A binder for this site on an anti-sigma factor antagonist from Pseudomonadota faced a mixed chemical problem. The helices and loops near the target's C-terminus set nonpolar side chains among charged groups and exposed backbone. Covering nonpolar surface releases water favorably, but burying a polar group is costly unless it finds a new partner.

Target sequence: MELRTEESGEVLTLSPRGRIDHTNCDQFLAAIQPHVDRCGGAGVQLVFDLSELEYISSAGLRCFLMAAKQVKPRGGTVAVAAMNPIVHEIFEISRFHLVFPIFATVSEALEQLSRQAPTQGRS

Starting binder, a nanobody (VHH): DVQLQESGGGSVQAGGSLTLSCTASGLISSNYYFGWYRQAPGKERELIATIWNGGITNYKDSVQGRFIITRDNTGDNTKSTVTLQMNRLKPEDTAVYYCNTRNGFTGKETWGQGTRVTVSS

This is the structural model for those sequences.
Amino acid sequence: MELRTEESGEVLTLSPRGRIDHTNCDQFLAAIQPHVDRCGGAGVQLVFDLSELEYISSAGLRCFLMAAKQVKPRGGTVAVAAMNPIVHEIFEISRFHLVFPIFATVSEALEQLSRQAPTQGRS
Amino acid sequence: DVQLQESGGGSVQAGGSLTLSCTASGLISSNYYFGWYRQAPGKERELIATIWNGGITNYKDSVQGRFIITRDNTGDNTKSTVTLQMNRLKPEDTAVYYCNTRNGFTGKETWGQGTRVTVSS
Repeated sequence: MELRTEESGEVLTLSPRGRIDHTNCDQFLAAIQPHVDRCGGAGVQLVFDLSELEYISSAGLRCFLMAAKQVKPRGGTVAVAAMNPIVHEIFEISRFHLVFPIFATVSEALEQLSRQAPTQGRS
Repeated sequence: DVQLQESGGGSVQAGGSLTLSCTASGLISSNYYFGWYRQAPGKERELIATIWNGGITNYKDSVQGRFIITRDNTGDNTKSTVTLQMNRLKPEDTAVYYCNTRNGFTGKETWGQGTRVTVSS
């Protein structure tokens, strides 16, 4: 499991690759924690780009929930984007779609989380 | 498929309040998010408020603190009602207001036909 990070304006994008399960979820949580600490209080929003995430277990889902529980009280948002059908089904069965804004693409998430998000992003 | 019906528009004096309502039907799952947009005469349509599952909201700065978006969670995944409470209205809030919803997995978008709000000085 690899993790890429990218900042775009006031949105921090975290892009895990591979799988997140009980064997690596503590490593994943430790890797994201510094980024979670920066979100909410300064207006920085958190997006998980799941386009390269192949699988997630219930232990992995808990890491996402723990991130939301830290960011939401600070007034921030934790969103997920670009899930494959397997991961999306796991999120829906676990009712995590009630916890997280879900977007079809990272671009859509960036538009909707901007405080001045354009309804037309192209010219 | 998904259908949206807005209501609650009308005329009001500056400083007044209005409540807009958007009733959605034909939702396939609970994985939809809603937005209110507005279009003033001669201007482009702009997003002013968004609400996601679980009641998470985002507002454009020009309406922050004056407008409140809420979502009725009835437990029926095929229907939802979204409300925009507009307080301390100004003449520059005059616009046609559109409800919009989008499927969070597919990105498929549905628009209402709009409801007119006029704020007189």

All structures and binding effects described here were computed, not measured. Residues are numbered sequentially along each chain, without an antibody numbering scheme, and CDR1 to CDR3 are the binder's variable loops. Each mutant was made from, and compared with, the best design up to that point, called the parent sequence.

## Mutant 1: position 50

With T to S at position 50, the binder was predicted to grip the target far better. In CDR2, threonine had only grazed target Q112, whereas serine hydrogen-bonded to it. Removing the methyl group probably let the hydroxyl orient more freely. Binder N58 also settled against target L113, and binder D61 formed a backbone hydrogen bond with target R115. The mutation was carried forward.

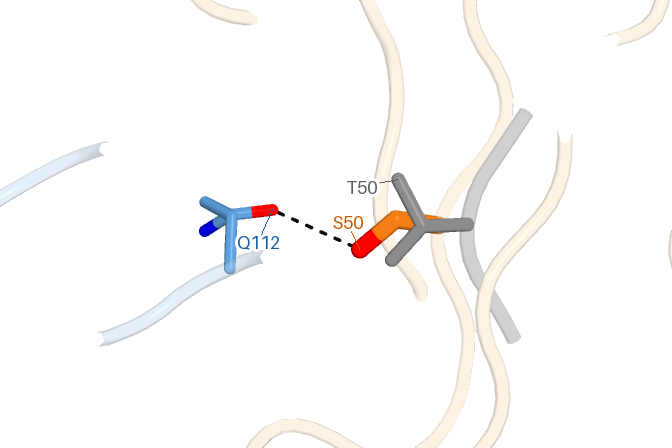
T to S at position 50 beside target Q112, with the old side chain gray, the new one orange and target residues blue. Each close-up shows one of several predicted models, with close polar atoms joined by dashes; the text goes by what most predictions agree on, which may be fewer bonds.

## Mutant 2: position 54

Changing G to F at position 54 appeared to have little effect on predicted binding. The new CDR2 ring lay against target L98, which glycine had scarcely reached. Extra nonpolar contact here evidently offered little net benefit, and the parent sequence was retained.

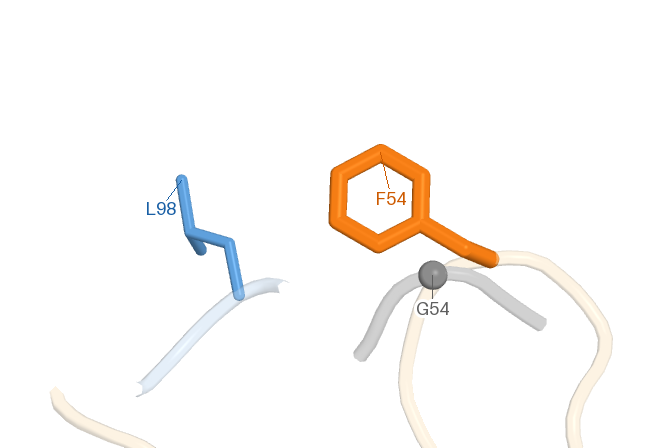
G to F at position 54 beside target L98.

## Mutant 3: positions 33, 102 and 104

For Y to D at position 33, R to K at position 102 and G to N at position 104, the computed verdict was strongly detrimental. The mutant could not be placed reliably. In the parent sequence, Y33 in CDR1 had covered target F103, E108 and Q112 and hydrogen-bonded to E108. In CDR3, R102 had formed salt bridges with target E108 and E111, while G104 bonded backbone to backbone with target A104. Aspartate may have repelled E108, but no mutation could be blamed individually.

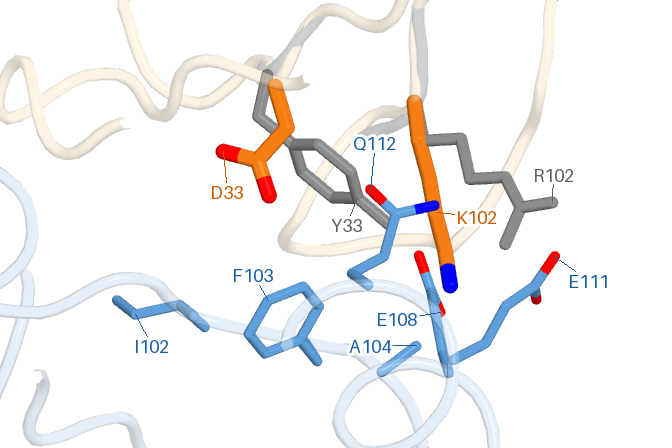
Y to D at position 33 and R to K at position 102, overlaid on the parent pose near target F103, E108, E111 and Q112.

## Mutant 4: positions 59, 105 and 107

Introduced together, Y to V at position 59, F to S at position 105 and G to A at position 107 were a large predicted setback. No dependable complex emerged. Binder Y59 and G107 had been peripheral, but F105 in CDR3 had rested against target M83, H88 and I102. Losing that ring was a plausible, though unisolated, cause.

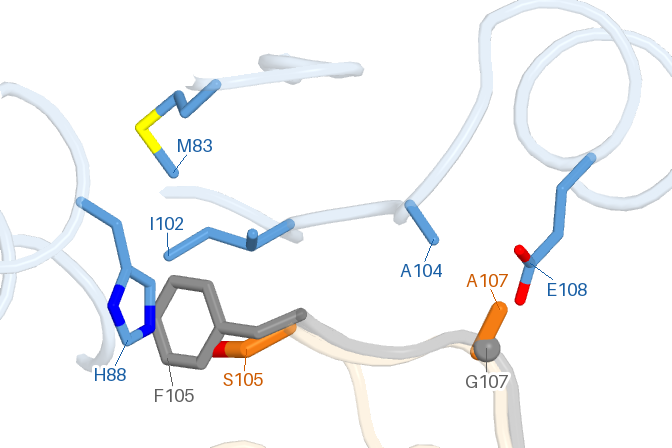
F to S at position 105 and G to A at position 107, overlaid on the parent pose near target M83, H88, I102, A104 and E108.

## Mutant 5: position 105

With F to Y at position 105, the binder was expected to grip far worse. Its placement was again uncertain. Tyrosine adds only a hydroxyl, suggesting that the niche among target M83, H88 and I102 lacked either room or a polar partner for it.

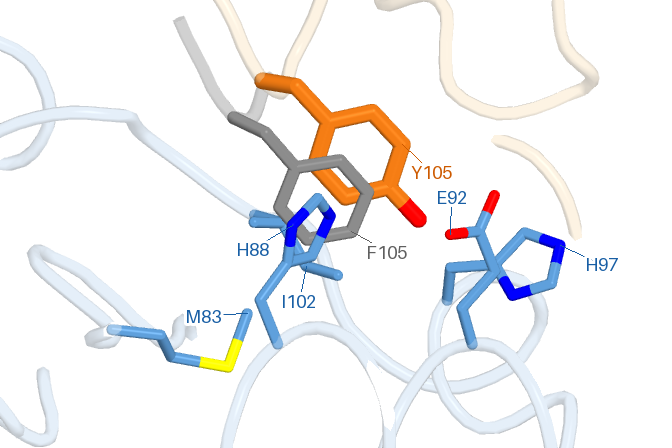
F to Y at position 105 near target M83, H88 and I102.

## Mutant 6: positions 30, 53 and 58

Combining S to G at position 30, N to S at position 53 and N to I at position 58 appeared to improve predicted binding. Position 30 in CDR1 lost its hydrogen bond to target H97, while S53 in CDR2 bonded to that residue's backbone instead of leaning on L98. Binder I58 gave up asparagine's bonds to the backbone of target Q112 and S114 but stayed against L113, a natural partner for a hydrocarbon side chain. Binder I56 also reached target F100, and binder K60 bonded to the Q112 backbone. Credit could not be divided, and all three mutations were carried forward.

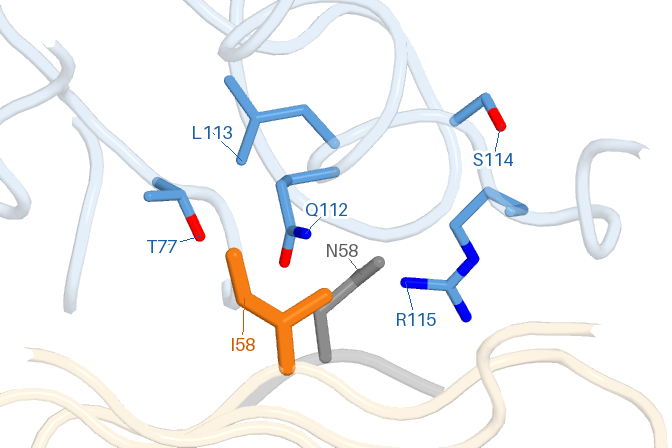
N to I at position 58 near target Q112, L113 and S114.

## Mutant 7: position 107

The computed verdict on G to V at position 107 was strongly detrimental. Like glycine, valine only brushed target A104, but binder F105 lost contact with target N84. Branching close to the backbone may have distorted CDR3.

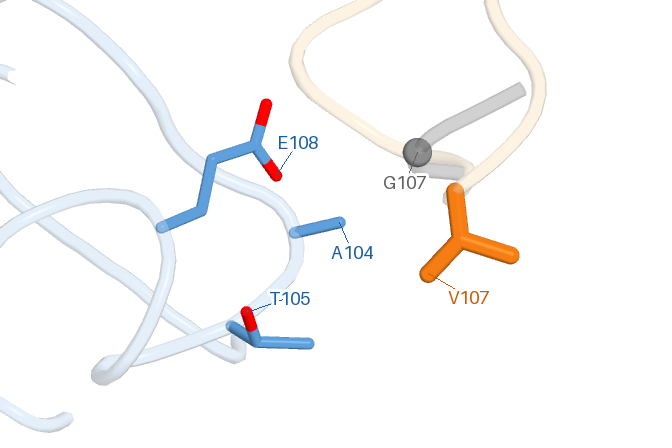
G to V at position 107 near target A104, T105 and E108.

## Mutant 8: position 31

Introduced into CDR1, N to Y at position 31 was a predicted setback. Asparagine had lightly touched target H88, E92, H97 and I102, whereas tyrosine found no stable partner. Binder S29 and Y32 gained hydrogen bonds to target E92, but binder Y33 lost its hold on target F103 and E108, and binder Y37 its bond to Q112. The bulky ring probably rearranged the loop.

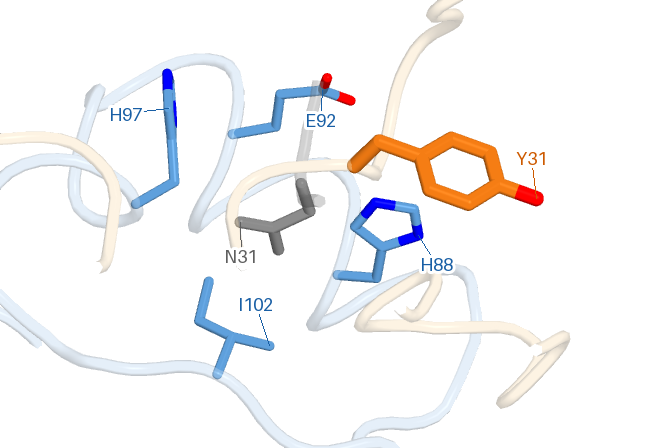
N to Y at position 31 near target H88, E92, H97 and I102.

## Mutant 9: position 102

With R to Y at position 102, the modelled grip was worse. The salt bridge to target E108 vanished and the binder adopted another pose, with tyrosine against target R95, L98 and V99. The positive charge had probably helped fix the original orientation.

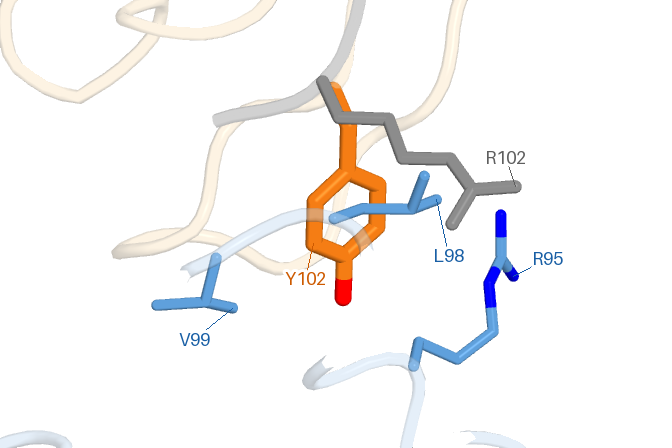
R to Y at position 102 near target R95, L98 and V99, with the parent binder overlaid on the new pose.

## Mutant 10: position 107

Changing G to D at position 107 appeared to leave predicted binding about the same. Aspartate nestled against target A104 and binder W52 gained contact with target Q112, while binder Y37 lost its bond there. The position could therefore accept a side chain, suggesting that valine's shape or nonpolar character had been the difficulty. The parent sequence was retained.

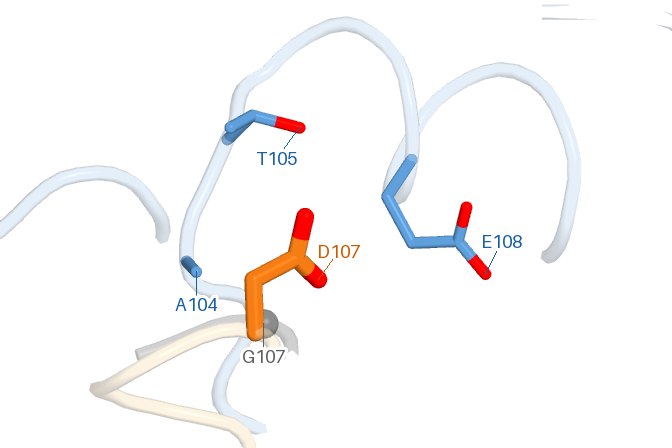
G to D at position 107 near target A104, T105 and E108.

## Mutant 11: positions 31, 106 and 107

For N to G at position 31, T to V at position 106 and G to S at position 107, the predicted verdict was strongly detrimental. Binder G31 made no lasting contact, and V106 remained marginal beside target A104. Binder S107 hydrogen-bonded to target E108, but binder Y33 lost its own bond to E108 and binder F105 left target N84. The new bond seemed to replace an existing one.

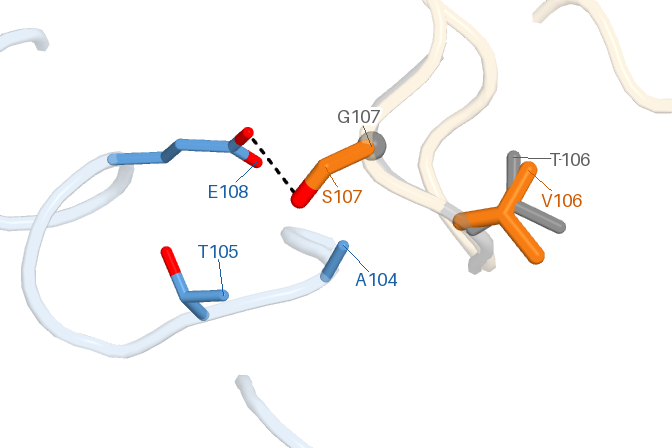
G to S at position 107 and T to V at position 106 near target A104, T105 and E108.

## Mutant 12: position 105

Introduced alone, F to I at position 105 was a setback for predicted binding. Phenylalanine now spanned target N84, P85 and H88, whereas isoleucine reached only H88. A salt bridge gained between binder R102 and target E111 apparently did not compensate. Nonpolar character alone seemed insufficient here.

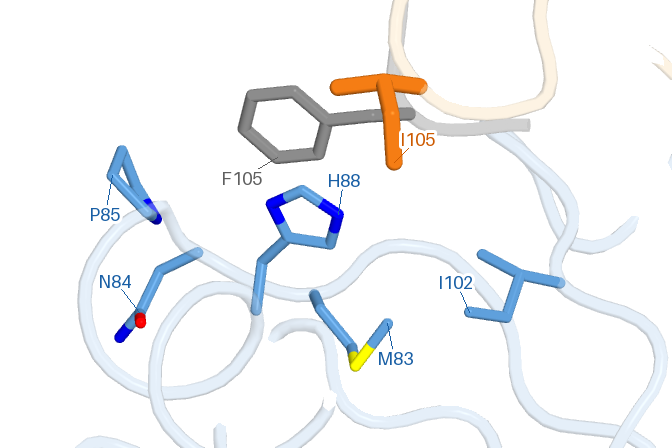
F to I at position 105 near target N84, P85 and H88.

## Mutant 13: position 31

With M replacing the parent residue, N to M at position 31, the binder was predicted to grip far worse. No trustworthy pose was obtained. Asparagine's light contacts did not explain so large a loss, although both methionine and tyrosine may have been too large for the loop's working shape.

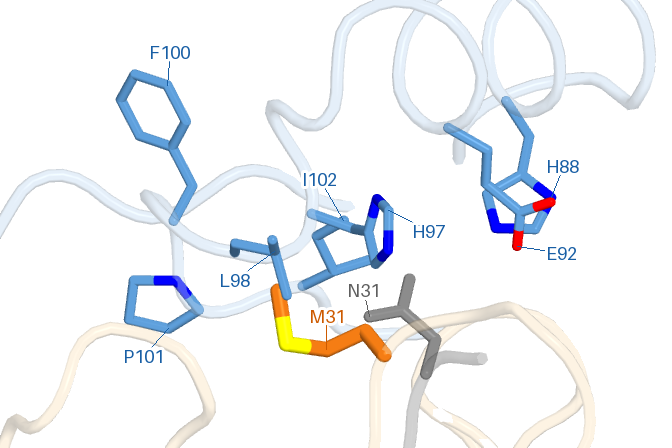
N to M at position 31 near target H88, E92, H97 and I102.

## Mutant 14: positions 33, 104 and 105

Combining Y to K at position 33, G to S at position 104 and F to S at position 105 appeared to impair predicted binding severely. The binding mode was unresolved. Lysine could in principle pair with target E108, but the mutant lacked the rings that had covered target F103 and H88. Individual effects remained unknown.

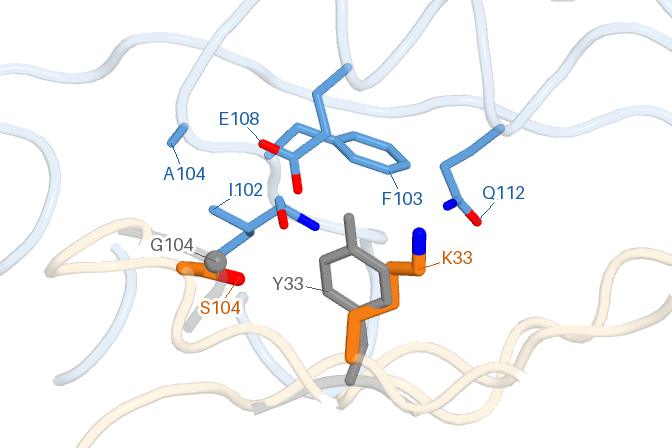
Y to K at position 33 and G to S at position 104, overlaid on the parent pose near target F103, A104, E108 and Q112.

## Mutant 15: positions 50, 104 and 105

For S to L at position 50, G to Y at position 104 and F to L at position 105, the computed verdict was inconsequential. Binder L50 lay against target Q112 without serine's hydrogen bond, and L105 retained only target H88. Binder Y104 preserved the backbone bond to target A104 while covering I102 and F103. Binder W52 gained contact with target I102, and binder I58 shifted from target L113 to P101. Gains may have offset losses, and the parent sequence was retained.

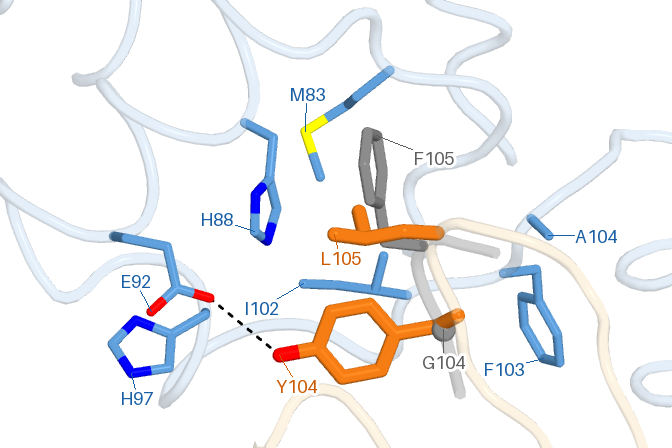
G to Y at position 104 and F to L at position 105 near target H88, I102, F103 and A104.

## Mutant 16: positions 58, 102 and 104

Introduced together, I to N at position 58, R to N at position 102 and G to V at position 104 were a large predicted setback. The pose changed: binder N58 left target L113 for the I102 backbone, while binder N102 and V104 met target L98 and V99, respectively. Both the E108 salt bridge and the A104 backbone bond disappeared. Losing arginine may have contributed, as in mutant 9.

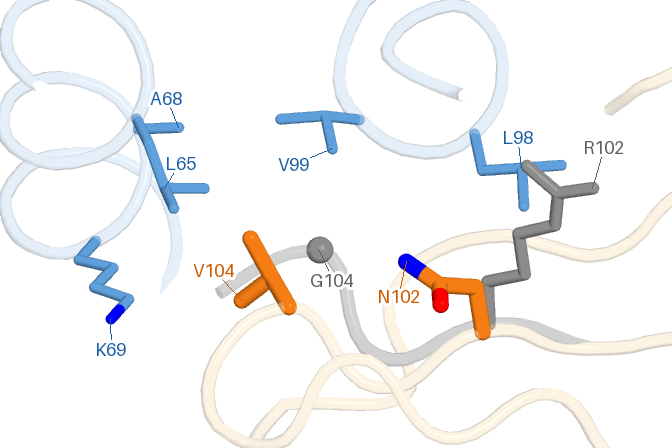
G to V at position 104 and R to N at position 102 near target L98 and V99, with the parent binder overlaid on the new pose.

## Mutant 17: position 52

With W to F at position 52, the modelled grip was better. The smaller CDR2 ring still covered target P101 and F103. Binder R102 gained a salt bridge to target E111, although binder Y37 lost its bond to Q112. Phenylalanine perhaps allowed a closer fit, and the mutation was carried forward.

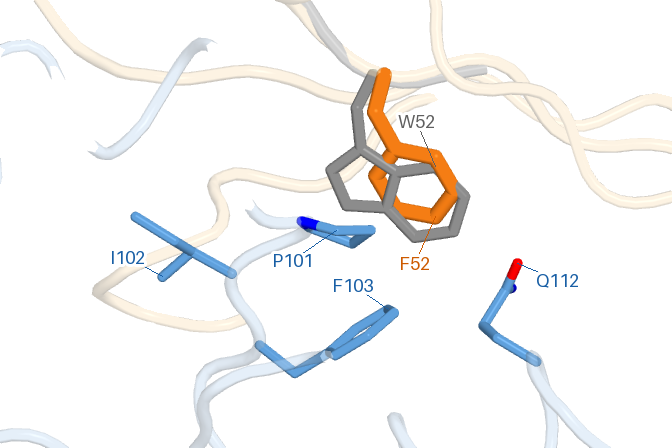
W to F at position 52 near target P101, F103 and Q112.

## Mutant 18: position 102

Changing R to P at position 102 appeared to impair predicted binding severely. The salt bridges to target E108 and E111 were lost, and proline met target L98 in a different pose. Besides removing the charge, proline probably constrained the CDR3 backbone.

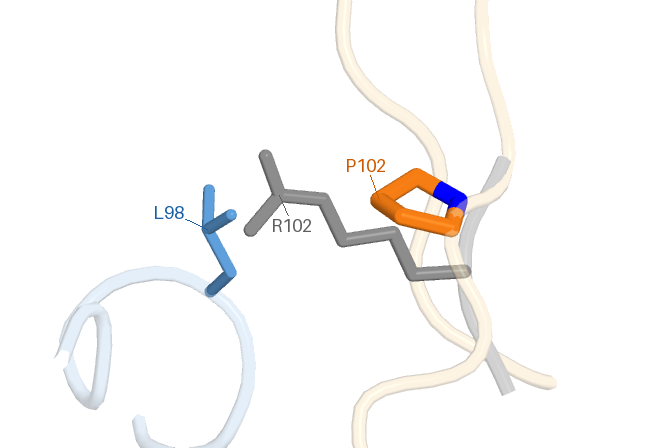
R to P at position 102 beside target L98.

## The resulting design

Mutant 17 was the best overall, with a confidently modelled interface and far better predicted binding than the starting binder. It carried S to G at position 30, T to S at position 50, W to F at position 52, N to S at position 53 and N to I at position 58.

Final sequence: DVQLQESGGGSVQAGGSLTLSCTASGLISGNYYFGWYRQAPGKERELIASIFSGGITIYKDSVQGRFIITRDNTGDNTKSTVTLQMNRLKPEDTAVYYCNTRNGFTGKETWGQGTRVTVSS

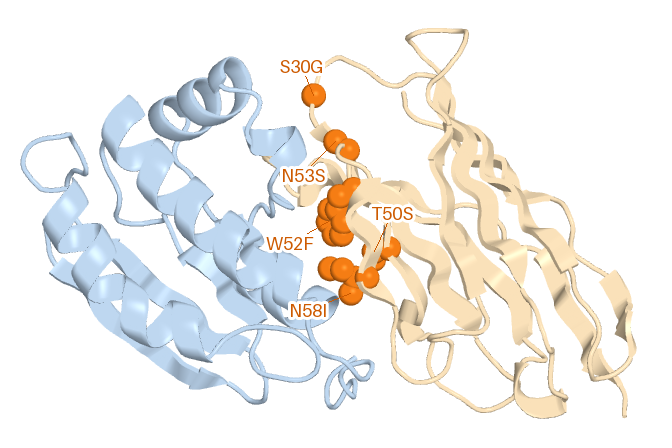
The final complex, with the target pale blue, the binder pale orange and side chains that differ from the start shown as orange spheres.

The predictions favored nonpolar CDR2 side chains over target F100, P101, F103 and L113, supplied by binder F52, I56 and I58, with binder Y33 also covering F103 and Q112. At binder position 50, serine suited target Q112 better than threonine did. In CDR3, they favored arginine at 102 facing target E108 and E111, a backbone at 104 able to bond with target A104, and phenylalanine at 105 against target N84, P85 and H88. Framework residues K60 and D61 added bonds to the target's backbone. The binder changes to avoid, by these predictions, were removing the charge at 102, enlarging N31, placing valine at 107, and substituting tyrosine or isoleucine at 105.